# Side-chain replacements in a minibinder against an Asgard ArsR family regulator

The site on this ArsR family transcriptional regulator from the Asgard group posed a mixed chemical problem. Greasy methionine, leucine, isoleucine and valine side chains lay among arginines, glutamates and small polar groups, so a binder had to cover hydrocarbon without stranding charges.

Target sequence: MSETWTAIPLRNLIVSILRKRHGVILNDELNRAVRKEWGKEPSRSEMNAALMQLEINGIVHVSQITKTKRRIEIIKDGLEFLAVDED

Starting binder: SMTLEELKKEIYRLLKEFKKDPSLENFEKLAEVAEKRADLKGPAQKKRVVIWVVTLRWDLEDILKSGDPNEIKEFLRAMKEFVKLATVEN

Computed backbone of the complex, before any changes:
Amino acid sequence: MSETWTAIPLRNLIVSILRKRHGVILNDELNRAVRKEWGKEPSRSEMNAALMQLEINGIVHVSQITKTKRRIEIIKDGLEFLAVDED
Amino acid sequence: SMTLEELKKEIYRLLKEFKKDPSLENFEKLAEVAEKRADLKGPAQKKRVVIWVVTLRWDLEDILKSGDPNEIKEFLRAMKEFVKLATVEN
């Protein structure tokens, strides 16, 4: 049973974290930041789904650095759209 | 050769097969068609699709080893998003 309308979508939290990190973050740092703010760690599949949704909408770019490290970058036009919605 | 529309339909058909039997073999069949469609779209889409194919293959290998049905269910949600990403029109 859902509590209220206060559930924050993981997508919105990821964008919020990216804004604080100058628009770029590595996956390990992102996971830690989400755990701190959300109170739980998302599963790898939840994180992948959210990142793919953001890429589909042109908000982020995901690149693979090594087998275990991914880099997530905000695309500047996507950041402008989200800022308008904030206010 | 197949058109973008025919490849999209094939990808969704293979997603149905993957939902019925989430195996590496069925994943690879879907990934192959997704990469073919991405080739027609261009190098940027190809790079994006390949990155996610590699990531999802690694995850699926680990999930199948664990055998956790909740992880498989969550992986199916990620696969649905991958298919949306692989079948973008623009």

All structures and outcomes here came from computational prediction, and none from laboratory measurement.

The 90-residue binder met the target with helices 3 and 4. Its W52 lay against target N48, L51, M52 and V62 and hydrogen-bonded to target E55, while its D59 and D62 formed salt bridges with target R44. Below, residues belong to the binder unless marked as the target's, and the parent is the best design up to that point.

## L24M

What L24M did to predicted binding was leave it about as it was. Neither side chain made steady target contact from this helix 2 position, which probably explains the indifference. The parent was kept.

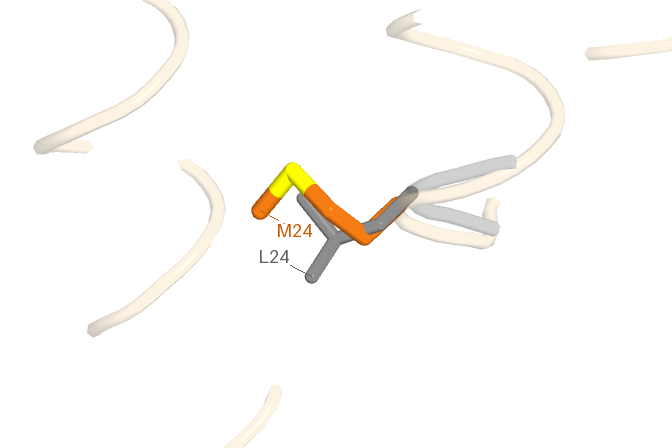
L24M, with no target residue near enough to draw; close-ups show old side chains in gray, new ones in orange and target residues in blue. In every panel, a dashed line is a polar contact in that particular model; the description keeps to bonds found in a majority of the models.

## F75W/E81P

F75W/E81P was predicted to bind far more loosely than the parent and was dropped. In helix 4, position 75 only grazed target S45 either way. E81 had packed against target A49, M52 and Q53 and hydrogen-bonded to the last, whereas proline lost Q53 entirely. Proline also strains helices, making it the likelier cause, though it was not tested alone.

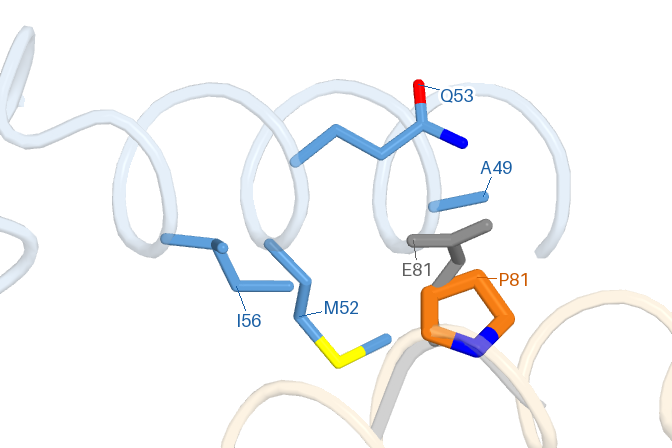
E81P with target A49, M52, Q53 and I56.

## E71D/E74R

Binding after E71D/E74R was greatly reduced in the prediction, so the parent stayed. E71 had brushed target R44 and S45, and E74 had hydrogen-bonded to target S43 near the like-charged target E46. Arginine might seem a cure for that repulsion, but it could also have been repelled by target R44. The variant had no reliable pose, leaving the cause open.

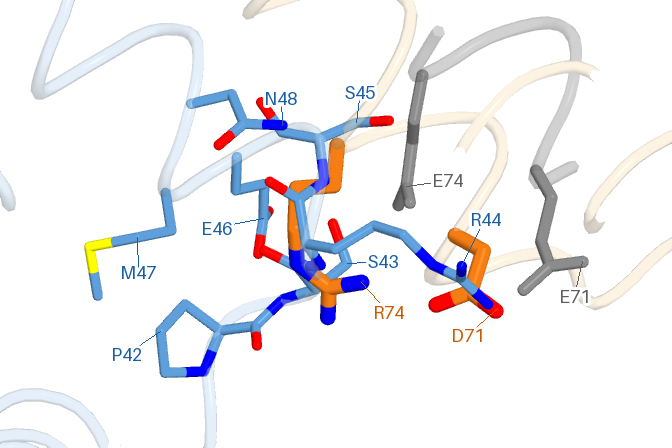
E71D/E74R laid onto the parent's pose, with target P42 through N48.

## I51N/F75T

Consider I51N/F75T, which left predicted binding about level and was not kept. In helix 3, asparagine gave up isoleucine's faint touch on target strand residues V62, S63 and Q64, while T75 still grazed target S45. E71 gained a salt bridge to target R44 as D59 lost one. Neither original side chain seemed to be contributing much.

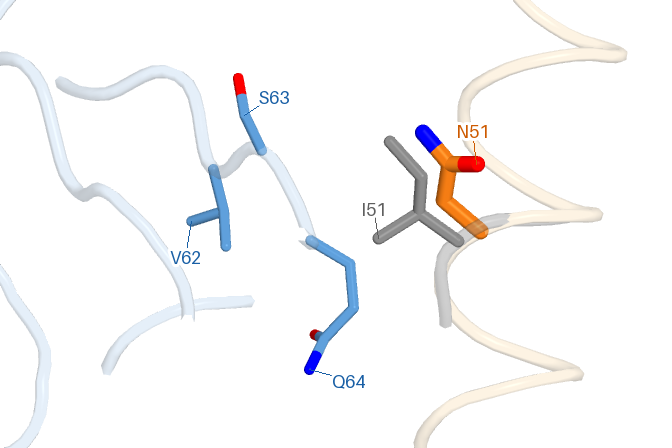
I51N with target V62, S63 and Q64.

## R48Y/L56N

Binding was modelled for R48Y/L56N, which hurt it badly, and the pair was discarded. In helix 3, R48 had packed against target E55, and L56 had lightly touched target N48 and M52. No dependable pose emerged. Losing a positive charge beside a glutamate, or placing helix-unfriendly asparagine near methionine, could have been responsible.

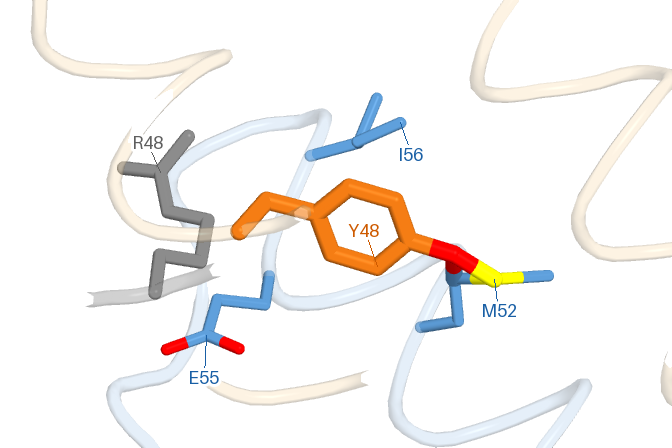
R48Y with target M52, E55 and I56.

## F75M/L85F

Under F75M/L85F, predicted binding was far worse, and the parent remained. M75 still barely reached target S45. In helix 4, F85 kept leucine's contacts with target M52 and I56 and added target E55, but E81 lost target M52. The ring may have crowded this patch, although the two replacements were not separated.

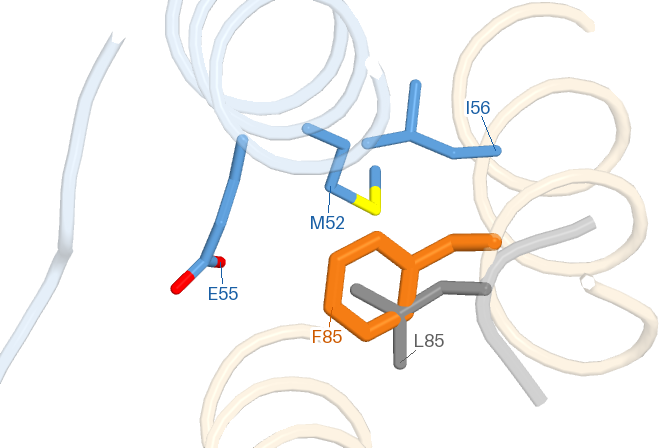
L85F with target M52, E55 and I56.

## L56R/L85V

What L56R/L85V did to computed binding was weaken it sharply, so it was set aside. R56 still skimmed target N48 and M52, and V85 still packed on target M52 and I56. These unchanged contacts did not explain the loss. A charge beside methionine and a poorer fit from the shorter valine were both possible causes.

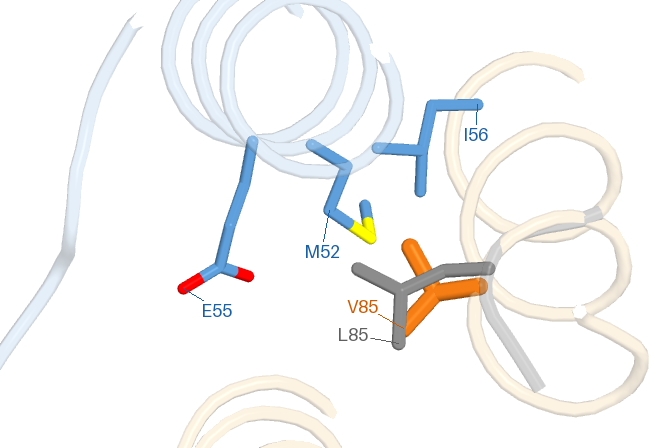
L85V with target M52, E55 and I56.

## A78N/E81F

A78N/E81F was predicted to be on par with the parent and was not adopted. A78 in helix 4 had rested on target S45; asparagine hydrogen-bonded to that serine, including its backbone, and reached target A49 and M52. F81 kept glutamate's packing partners without the hydrogen bond, and F82 lost target M52. Gains and losses may have cancelled.

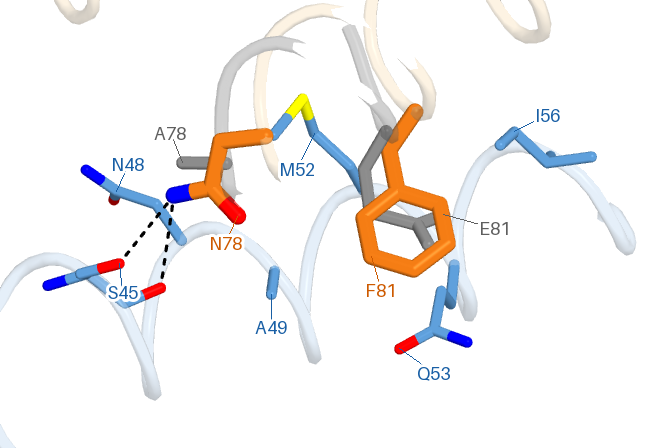
A78N/E81F with target S45, N48, A49, M52, Q53 and I56.

## I51L

Binding after I51L was predicted to improve, and this variant became the parent. Where isoleucine had only brushed the target strand, leucine packed against its V62 and S63. Leucine branches farther from the backbone, which probably let it reach a surface that neither isoleucine nor asparagine had engaged.

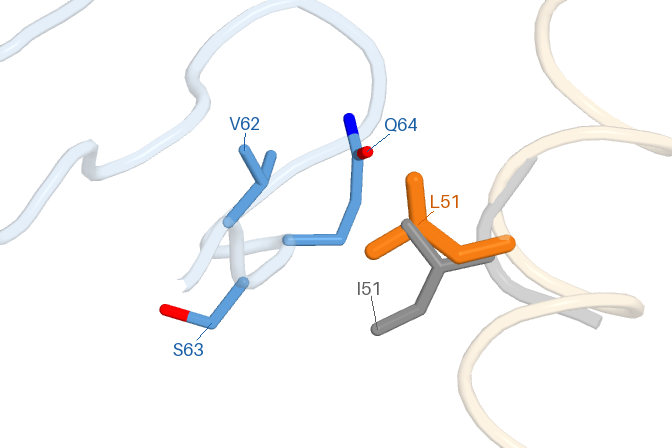
I51L with target V62, S63 and Q64.

## L56V/D62F

Consider L56V/D62F, which improved predicted binding and was carried forward. L56 had packed on target M52 in the parent, and valine barely reached it. In helix 3, F62 gave up aspartate's salt bridge but still packed on target R44, and aromatic rings often pair well with arginine. T55 also gained a hydrogen bond to target R70, and D59 switched its hydrogen bond from target N48 to S45. Neither replacement could be credited alone.

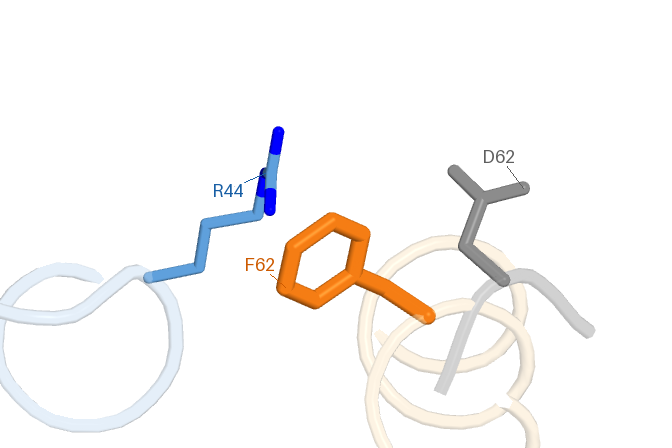
D62F with target R44.

## V54N/T55V

Binding was modelled for V54N/T55V, which helped it, and the pair joined the parent. Position 54 in helix 3 had no steady target contact before or after. V55 lost threonine's hydrogen bond to target R70 but kept the packing. A nonpolar group may have suited arginine's hydrocarbon stem, though an indirect effect of N54 was also possible.

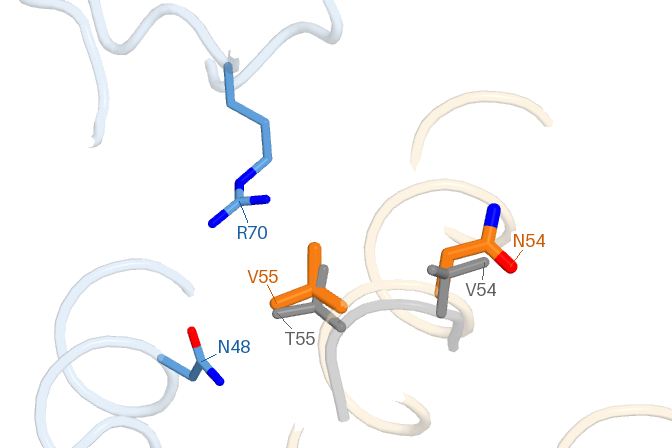
V54N/T55V with target N48 and R70.

## A78Y/L85F

Under A78Y/L85F, predicted binding was much worse, so the parent stood. Tyrosine extended beyond target S45 to target N48 and M52, hydrogen-bonding to N48, while F85 kept leucine's partners. However, binder L51 lost target Q64 and R70. The added bulk may have shifted the binder away from the strands.

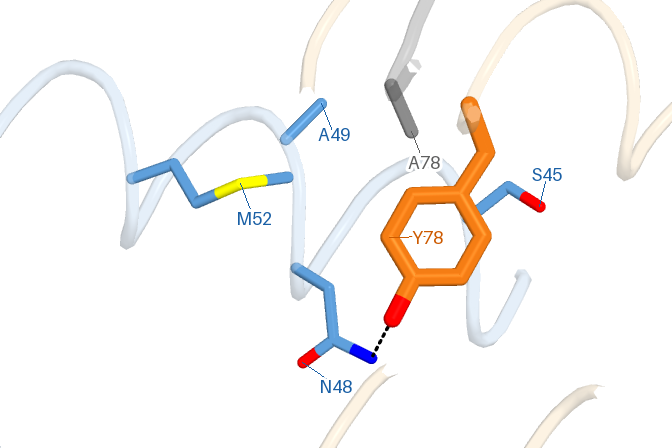
A78Y with target S45, N48, A49 and M52.

## I63D/E81V

What I63D/E81V did to predicted binding was leave it roughly unchanged, and it was not kept. I63 in helix 3 had grazed target S45, whereas aspartate formed a salt bridge with target R44. V81 still packed on target M52 and Q53 but lost target A49 and the hydrogen bond. The new bridge either offset those losses or mattered little.

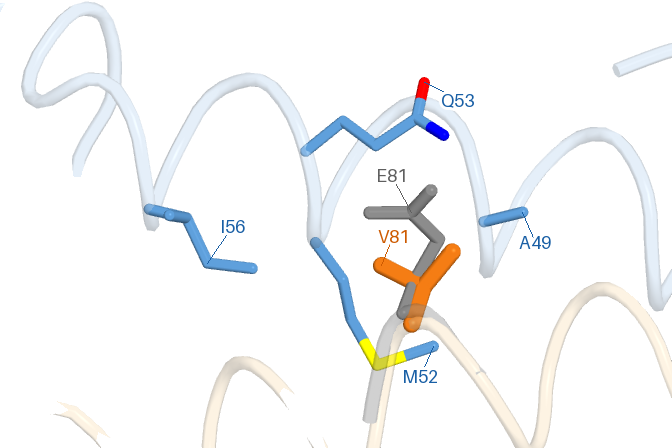
E81V with target A49, M52, Q53 and I56.

## E81D/L85W

E81D/L85W was predicted to be a far looser binder and was dropped. It shortened one side chain and enlarged another, both of which had packed on target M52. With no trustworthy pose, a poor fit there was only an inference.

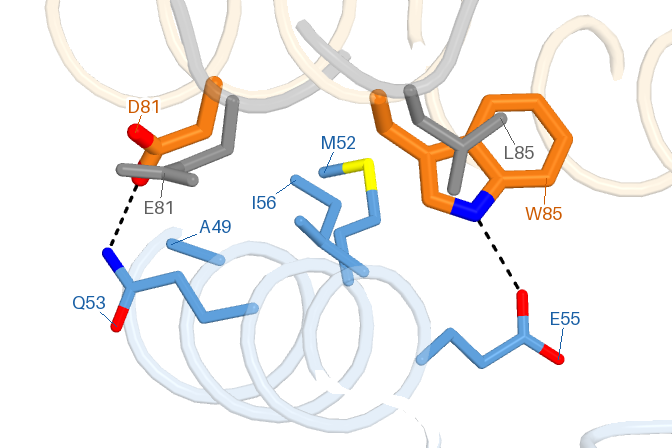
E81D/L85W with target A49, M52, Q53, E55 and I56.

## W58D

Binding after W58D was essentially unchanged in the prediction, and the parent was retained. Tryptophan in helix 3 had packed on target R44, while aspartate barely reached it and formed no salt bridge. D59 and F62 may already have served that arginine adequately.

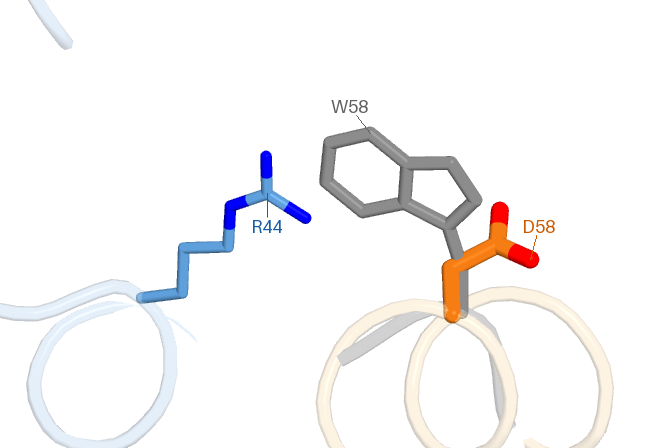
W58D with target R44.

## E81D/L85Q

Consider E81D/L85Q, which greatly worsened predicted binding and was discarded. D81 kept the hydrogen bond to target Q53 but lost target A49. Q85 hydrogen-bonded to target E55 and retained target I56 but lost target M52, and binder L51 lost target R70. Polar contacts apparently could not make up for the missing packing.

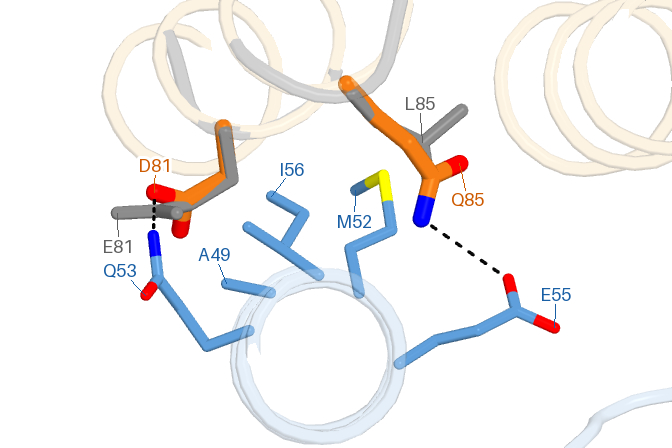
E81D/L85Q with target A49, M52, Q53, E55 and I56.

## What the predictions favored

The best design carried I51L/V54N/T55V/L56V/D62F, all in helix 3. It was predicted to bind far better than the start, with a confidently modelled interface.

Final binder: SMTLEELKKEIYRLLKEFKKDPSLENFEKLAEVAEKRADLKGPAQKKRVVLWVNVVRWDLEFILKSGDPNEIKEFLRAMKEFVKLATVEN

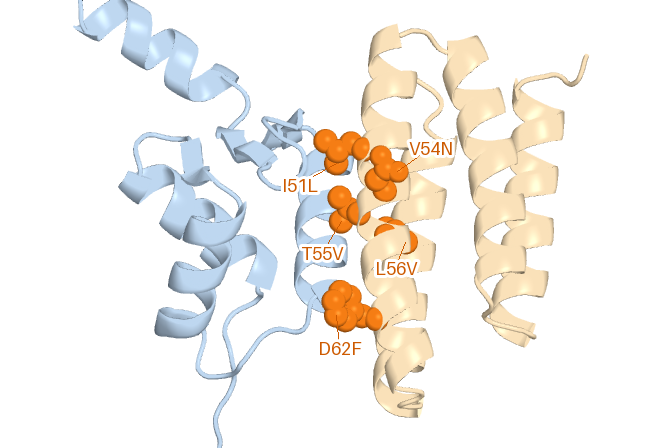
The final complex, with the target in pale blue, the binder in pale orange and the side chains changed from the start as orange spheres.

The predictions favored nonpolar cover around target M52 and I56, supplied by W52, F82 and L85. W52 and F82 were never varied, so their importance rested on contacts alone. Every variant replacing L85 fared far worse, though each carried a second replacement. On the target's strands, leucine at 51 was the only isolated gain, with V55 alongside against target R70.

At the polar edges, the favored design offered target R44 an acid at 59 and an aromatic ring at 62, while the ring at 58 appeared dispensable. It also kept R48 against target E55, E74 at target S43 and a small residue at 78. Position 81 accepted glutamate or, in paired variants, phenylalanine or valine.

The predictions argued, always from paired replacements, against proline or aspartate at 81, asparagine or arginine at 56, tyrosine at 48 or 78, and charge reversal at 74. Overall, they favored well-fitted packing over extra bulk or additional polar bonds.